# Nanobody substitutions against a bacterial phycobilisome protein

The target is a phycobilisome protein from bacteria.

Target sequence: MLTQLRELSIAADGRYLRDEELQFMETYLASFDLRLSAYRKIQAAEAQIIRDVEMKMRALDPYLLMRGVEDFSNKWKADTVRVLRLSALAMLLDDEQRYKDRFLYWFQTLMRAFRTQRSCEATYRFLQEVIANYLTPEETKLIRPILETNRTLLGLN

Starting nanobody, numbered sequentially along the chain: QVQLVESGGGSVQAGGSLRLSCAASGYISSFLAVAWFRQAPGKGDERVAVIEIRDGETNYADSVKGRFTISQDNAKNTVYLQMNSLKPEDTALYYCASVISYDEYDWSTNWGQGTQVTVSS

In silico complex, binder last:
């Protein structure tokens, strides 16, 4: 939304907006209450979501949360919370491009440099599975594209 | 903190070439990666090229692949974007950004202010 609004303000200099340009605003406004409801549910359930993902990670392979003999789960948790919060904001604002440019592409570079792609794939796959337990089907549809982008860019690259 | 300053922008006719420079106030050998972005009028940002400083690996957006080349000169603490076969759609504000990483959880980004490139028909 923020990126699209900025683009429109530049492109529409000295003219009225076209019907298709107005319609994207109407579509966003129509979905806003649902986006806000999903955002607040994610915020309220953050600790439960992260705990449920951690349990799934440990059940799959306990070494995914280890660095040699060191338990790395607290740093993993802080990182996963950061991604969750930024994903929820991108869903609320309907602005995945800003999320990718400001965070996700840089984080992808880091994950490749530290060879954490297997851990990332599992984390952001399980996050999609877990978050659906805290949202309605309609709310889940709003955030699902962003969560899948996390899994593919961080886990498969 | 490290500052990034772009230069080399300007006006050129379609088919022409320009070389942009991203000069760092510190050692670029301390960076993990440097990227070039562009913002065309009425469009969002596009990441056009990235170089991973330690191994020299590069990646390009499909829109510029084969025409643009990112490179580094560690001695000059500068990253370049060579832009060939320029098209009117390449007209944009071009800016560089870098990431410095202390570990996978402690990292930061630096952003330049940009240099204007205008490609006329």
């Amino acid at each position: 939304m923020l990126t699209q609004l900025r683009e429109l303000s530049i492109a529409a200099d000295g003219r009225y907006l076209r019907d298709e340009e107005l319609q994207f605003m109407e579509t966003y406004l129509a979905s806003f209450d649902l986006r806000l409801s999903a955002y607040r549910k994610i915020q309220a359930a953050e600790a439960q979501i992260i705990r449920d993902v951690e349990m799934k990670m440990r059940a799959l392979d306990p070494y995914l949360l280890m660095r040699g003999v060191e338990d790395f789960s607290n740093k993993w948790k802080a990182d996963t919370v950061r991604v969750l919060r930024l994903s929820a904001l991108a869903m609320l604002l309907d602005d995945e491009q800003r999320y990718k440019d400001r965070f996700l592409y840089w984080f992808q570079t880091l994950m490749r440099a530290f060879r954490t792609q297997r851990s990332c794939e599992a984390t952001y796959r399980f996050l999609q599975e877990v978050i659906a337990n805290y949202l309605t089907p309609e709310e889940t549809k709003l955030i699902r594209p962003i969560l899948e982008t996390n899994r593919t860019l961080l886990g498969l690259n | 903190q490290v500052q990034l300053v772009e230069s080399g922008g300007g006006s050129v006719q379609a088919g022409g070439s320009l070389r942009l420079s991203c000069a760092a106030s510190g050692y670029i050998s301390s960076f993990l990666a440097v990227a070039w972005f562009r913002q065309a009028p009425g469009k969002g940002d596009e990441r056009v090229a990235v170089i991973e400083i330690r191994d020299g690996e590069t990646n390009y957006a499909d829109s510029v692949k084969g025409r643009f080349t990112i490179s580094q000169d560690n001695a000059k603490n500068t990253v370049y974007l060579q832009m060939n076969s320029l098209k009117p759609e390449d007209t944009a504000l071009y800016y560089c950004a870098s990431v410095i990483s202390y570990d996978e959880y402690d990292w930061s980004t630096n952003w330049g202010q940009g240099t204007q490139v205008t490609v006329s028909s």

All structures and binding effects here are computed rather than measured, and may be mistaken.

## Val99→Phe

Binder Val99, in CDR3, packs against target Trp106. How does phenylalanine compare?

Result: The variant scores below the starting design, which remains the baseline. No reliable binding arrangement emerges; the aromatic ring may be too bulky for the space beside Trp106.

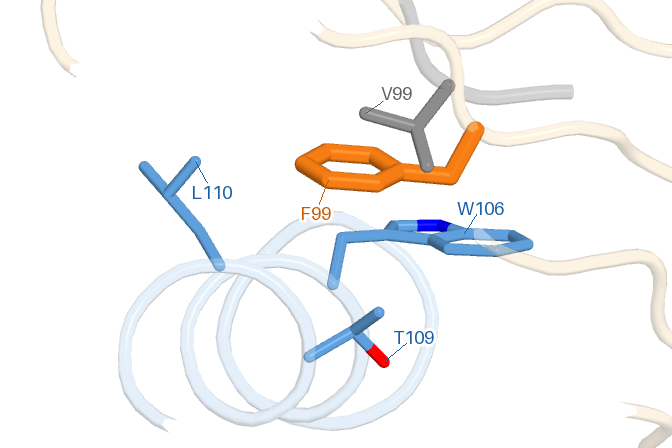
Val99→Phe with target Trp106, Thr109 and Leu110; close-ups show the old side chain in gray, the new in orange and target residues in blue. Each close-up shows one of several predicted models, with close polar atoms joined by dashes; some don't hold up in repeat predictions, and the text doesn't count them.

## Asn59→Lys + Val99→Ile

Binder Asn59, in CDR2, has no consistent target contact, while Val99 rests on target Trp106. What happens with lysine and isoleucine?

Result: Predicted affinity rises, and both substitutions enter the baseline. Ile99 keeps the Trp106 contact, though binder Trp107 loses its own. Lys59 lies near target Arg112, a potentially repulsive pairing. Isoleucine's extra carbon may improve packing, but neither substitution is tested alone.

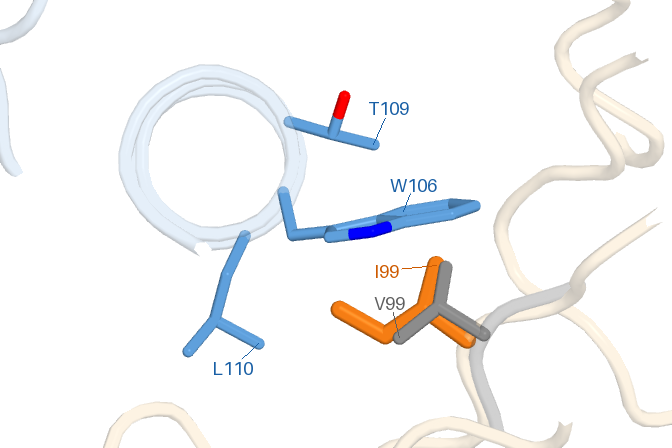
Val99→Ile with target Trp106, Thr109 and Leu110.

## Ala35→Gly

Binder Ala35, in CDR1, only grazes target Trp106. What follows from removing its methyl group?

Result: The calculation disfavors the variant and gives no dependable complex. So faint a contact hardly explains this; glycine's flexibility may loosen the binder locally.

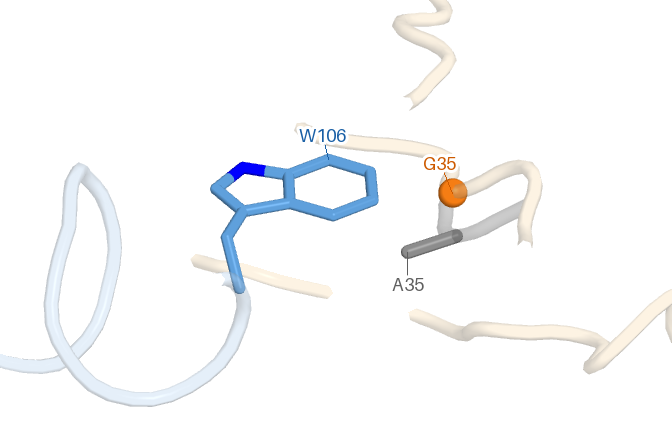
Ala35→Gly with target Trp106.

## Leu32→Ile

Binder Leu32, in CDR1, lies against target Leu110 and Ala113. How does its isomer fare?

Result: Isoleucine is inferior by the score, and its placement on the target is uncertain. It is similarly hydrophobic but branches nearer the backbone, so shape probably matters here.

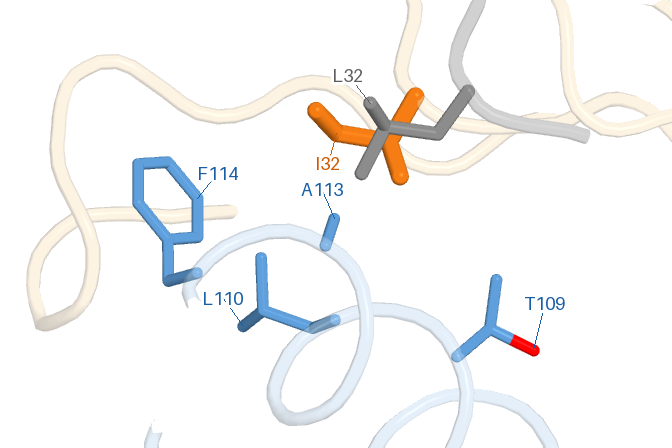
Leu32→Ile with target Thr109, Leu110, Ala113 and Phe114.

## Tyr105→Asp

In the baseline, binder Tyr105 of CDR3 packs against target Lys75. What does a short acidic side chain do here?

Result: The substitution is predicted to be advantageous and is carried forward. Asp105 still touches Lys75 and now forms a salt bridge with it. That attraction plausibly outweighs an approach to the like-charged target Asp79 and the loss of packing between binder Trp107 and target Phe107.

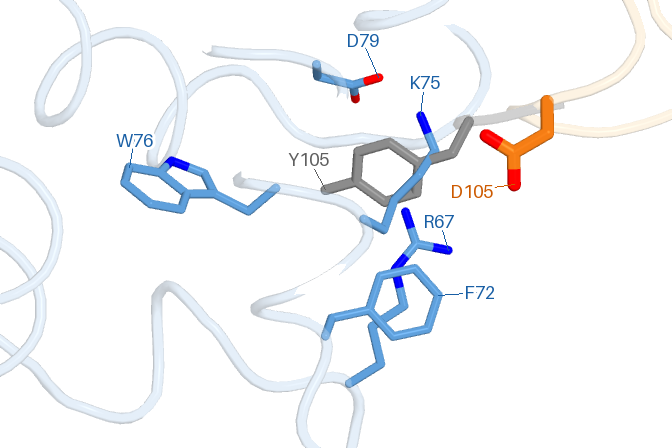
Tyr105→Asp with target Arg67, Phe72, Lys75, Trp76 and Asp79.

## Ala97→Val

Binder Ala97, at the base of CDR3, sits against target Trp106. What is the effect of two more carbons?

Result: Predicted affinity falls sharply, and the model cannot place the binder with confidence. Alanine probably already fills the available room, leaving valine to crowd the tryptophan ring.

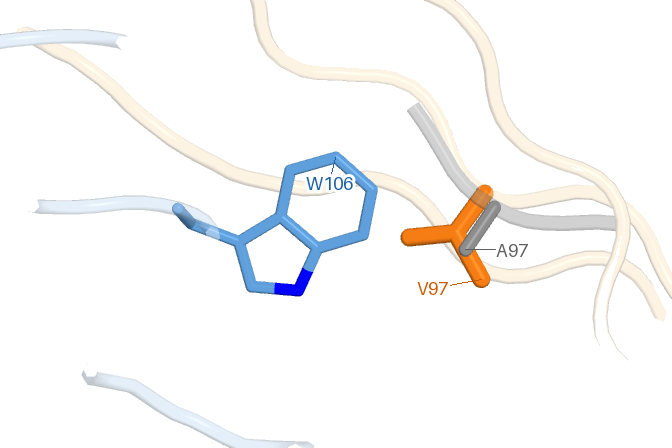
Ala97→Val with target Trp106.

## Glu52→Gln

Binder Glu52, in CDR2, forms a salt bridge with target Arg112. How does its neutral counterpart perform?

Result: The variant scores far below the baseline and has no well-defined binding mode. Glutamine keeps the length and can still form hydrogen bonds, so the negative charge is the likely missing ingredient.

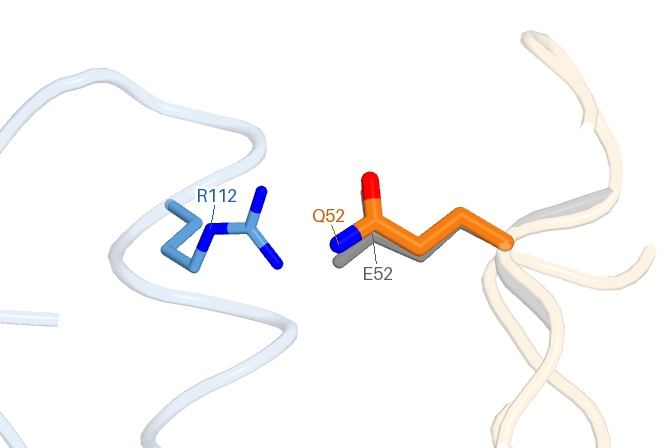
Glu52→Gln with target Arg112, the variant overlaid on the baseline pose.

## Leu32→Ile + Ile99→Tyr

Binder Leu32 now contacts target Thr109, Leu110 and Ala113, and binder Ile99 meets target Trp106. How does this pair of substitutions fare?

Result: The calculation strongly disfavors it, yielding no trustworthy complex. Either change could contribute: Ile32 scores below an earlier baseline by itself, as does phenylalanine at 99, which resembles tyrosine in bulk.

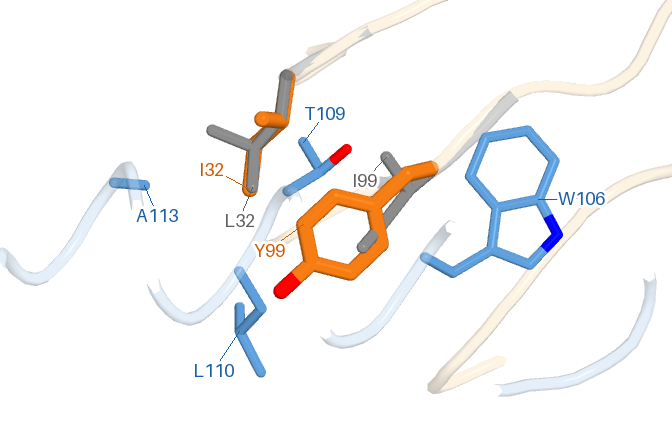
Leu32→Ile + Ile99→Tyr with target Trp106, Thr109, Leu110 and Ala113, overlaid on the baseline pose.

## Glu52→Asp + Asp105→Leu

Binder Glu52 pairs with target Arg112, while binder Asp105 pairs with target Lys75 and lies near target Asp79. What if the first acid is shortened and the second made hydrophobic?

Result: The combination is predicted to be very damaging, and the binder's position is unresolved. Aspartate may not reach Arg112, and leucine cannot form a salt bridge with Lys75. Their separate effects are unknown.

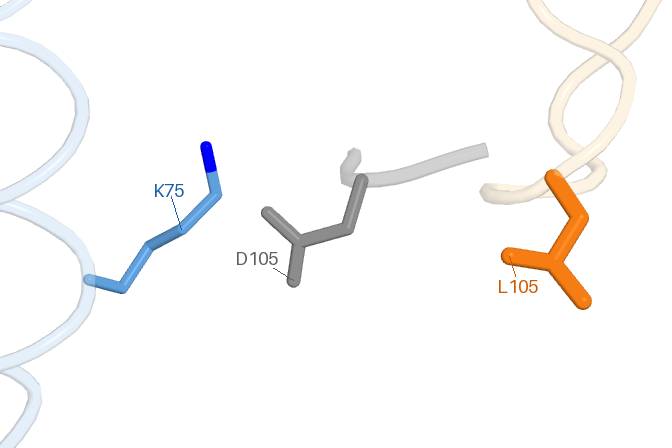
Asp105→Leu with target Lys75, overlaid on the baseline pose.

## Leu32→Gly + Asp105→Gly

Binder Leu32 covers target Thr109, Leu110 and Ala113, and binder Asp105 engages target Lys75. What happens without either side chain?

Result: The variant is far inferior by the score, with no convincing docked structure. It gives up hydrophobic packing and a charge pair while adding backbone flexibility, and any of these could be responsible.

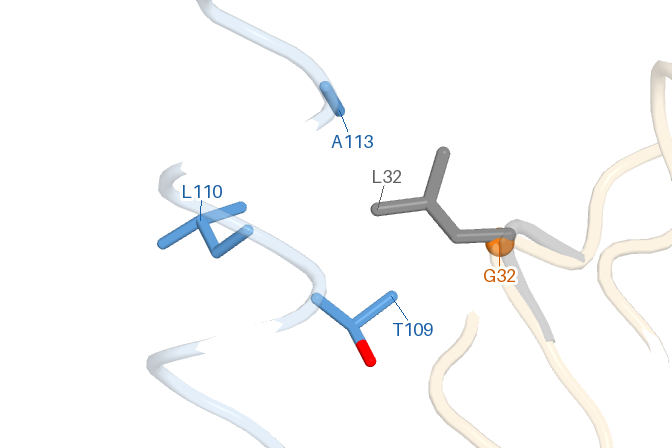
Leu32→Gly with target Thr109, Leu110 and Ala113, overlaid on the baseline pose.

## Thr109→Ile

The binder's own Thr109, in CDR3, packs on target Trp106. How does isoleucine compare at this spot?

Result: It is favored by the calculation and joins the baseline. Ile109 retains the contact, and a nonpolar branch probably suits the tryptophan ring better than a hydroxyl does.

Neighboring contacts shift too. Binder Ala35 now packs on target Trp106, binder Ile99 reaches target Leu110, and binder Trp107 trades target Phe103 for Phe107. Binder Asp45 and Asp105 are no longer close to target Asp101 and Asp79, respectively, which may ease repulsion.

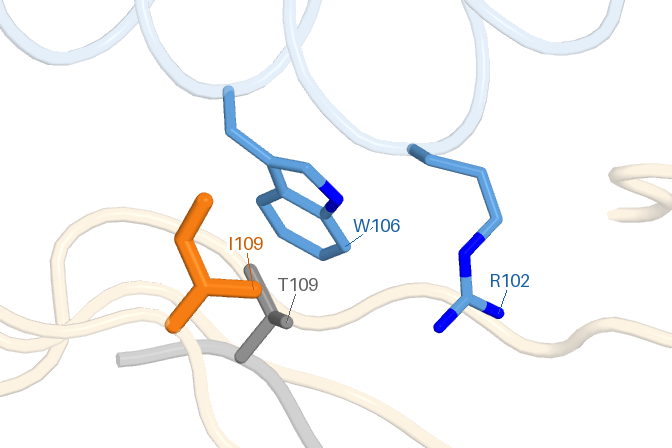
Binder Thr109→Ile with target Arg102 and Trp106.

## Ser98→Ile

Binder Ser98, in CDR3, makes only marginal contact with target Trp106. What does a larger, nonpolar residue do here?

Result: Predicted affinity falls steeply. Ile98 makes no lasting target contact, binder Leu32 and Ile99 both lose target Thr109, and binder Glu104 loses a backbone hydrogen bond with target Lys75. These scattered losses suggest that the added bulk disturbs the loop's shape.

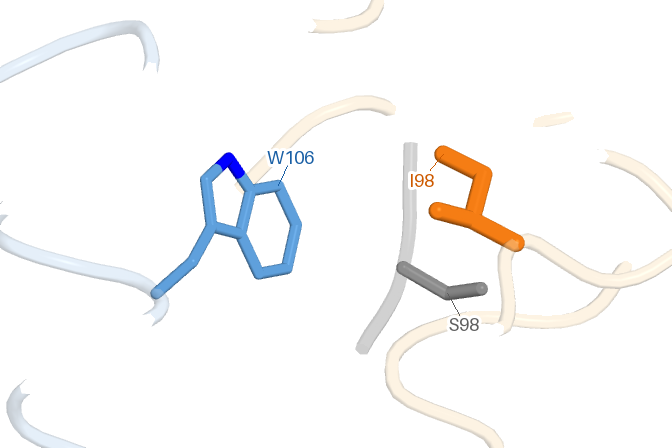
Ser98→Ile with target Trp106.

## Leu32→Ala

Binder Leu32 spans target Thr109, Leu110 and Ala113. How does trimming it to alanine affect the design?

Result: The variant scores far below the baseline. Ala32 merely brushes target Thr109; binder Ala33 picks up packing on that residue, while binder Ile99 loses it. Alanine seems too short to cover the patch. Together with the isoleucine variant, this suggests that both reach and branching matter.

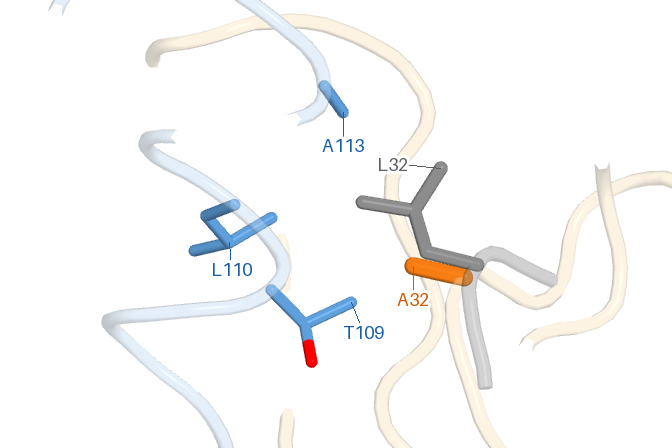
Leu32→Ala with target Thr109, Leu110 and Ala113.

## Trp107→Leu

Binder Trp107, in CDR3, rests against target Phe107 and Leu110. What comes of using leucine instead?

Result: The substitution is predicted to be severely damaging, and no reliable complex is obtained. Leucine is hydrophobic, but it probably cannot replace the broad, flat surface that tryptophan offers these residues.

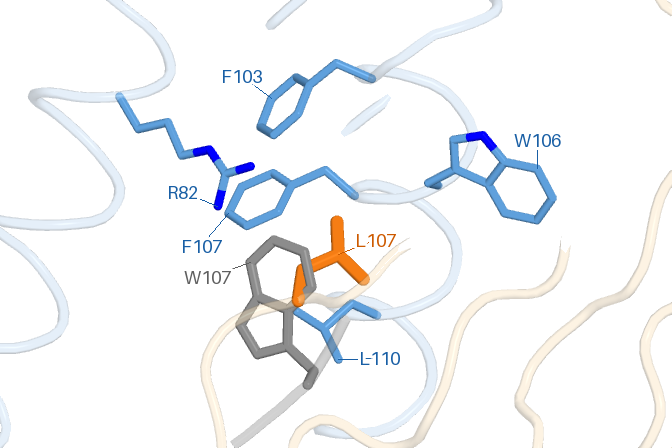
Trp107→Leu with target Arg82, Phe103, Trp106, Phe107 and Leu110, overlaid on the baseline pose.

## Glu104→Lys

Binder Glu104, in CDR3, forms a salt bridge with target Arg67, packs on target Phe72 and Phe114, and has a backbone hydrogen bond with target Lys75. What does reversing its charge do?

Result: The variant is disfavored by the calculation. Lys104 packs on target Phe72, Met111 and Phe114, but the salt bridge and hydrogen bond are gone. Elsewhere, binder Gln39 gains a hydrogen bond to target Arg6, and binder Lys59 approaches the like-charged target Arg112. Lysine's long carbon chain apparently preserves the packing without replacing the polar interactions.

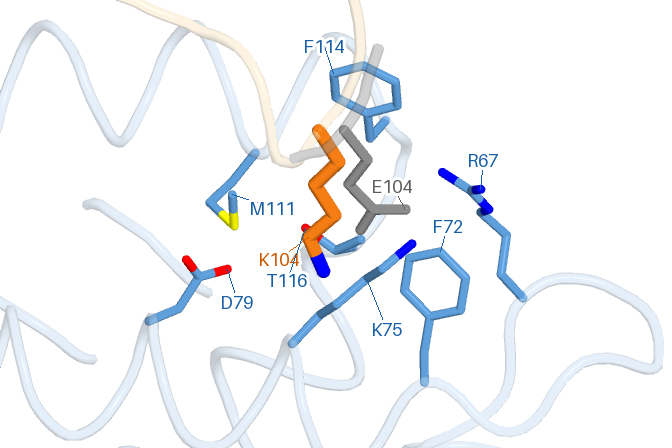
Glu104→Lys with target Arg67, Phe72, Lys75, Asp79, Met111, Phe114 and Thr116.

## Glu52→Asp + Asp103→Met

Binder Glu52 now hydrogen-bonds to target Thr109 as well as pairing with target Arg112. Binder Asp103, in CDR3, lightly touches target Phe114. How do aspartate and methionine fare together?

Result: Predicted affinity falls a long way, and the binding geometry is uncertain. Both variants containing Asp52 score poorly, consistent with a need for glutamate's reach. Each carries a second substitution, however, so Met103 may also be responsible here.

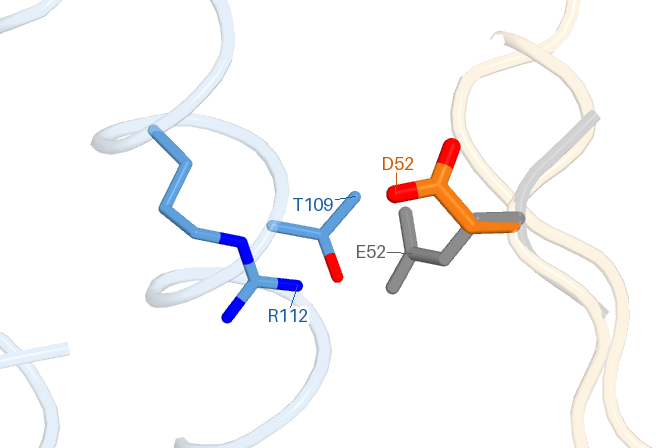
Glu52→Asp with target Thr109 and Arg112, overlaid on the baseline pose.

## The resulting design

The best design carries Asn59→Lys + Val99→Ile + Tyr105→Asp + Thr109→Ile. It scores far above the starting nanobody, and its interface is predicted with confidence.

Final sequence: QVQLVESGGGSVQAGGSLRLSCAASGYISSFLAVAWFRQAPGKGDERVAVIEIRDGETKYADSVKGRFTISQDNAKNTVYLQMNSLKPEDTALYYCASIISYDEDDWSINWGQGTQVTVSS

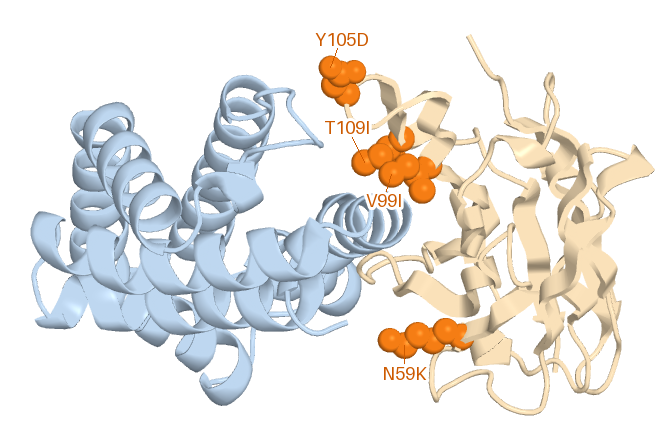
The whole final complex, with the target in pale blue, the binder in pale orange and side chains that differ from the start as orange spheres.

## What this target wants from a binder

The predictions favor a close nonpolar fit around target Trp106, which is contacted by binder Ala35, Phe37, Ala97, Ile99 and Ile109. Alanine is preferred to glycine at 35 and to valine at 97. Isoleucine suits 109 and also appears to suit 99, although it arrives there together with Lys59, whose contribution is unknown. Further along the target's helical surface, binder Leu32 covers Thr109, Leu110 and Ala113, while the large ring of binder Trp107 covers Phe107 and Leu110.

The predictions also favor acids facing the target's basic residues: binder Glu52 at Arg112, Glu104 at Arg67 and Asp105 at Lys75. The last pair shows packing but no salt bridge in the final model, so its charge interaction is less certain. The binder's framework adds contacts that no substitution tests, including Lys43 and Gly44 with target Glu7, Asp45 and Trp111 with target Arg102, and Arg47 with target Tyr105.

The calculations argue against aromatic residues at binder position 99, bulkier branched residues at 97 or 98, shortening or rebranching Leu32, shrinking Trp107, neutralizing Glu52 and reversing the charge of Glu104. Shortening Glu52 also looks risky, though that evidence comes only from paired substitutions.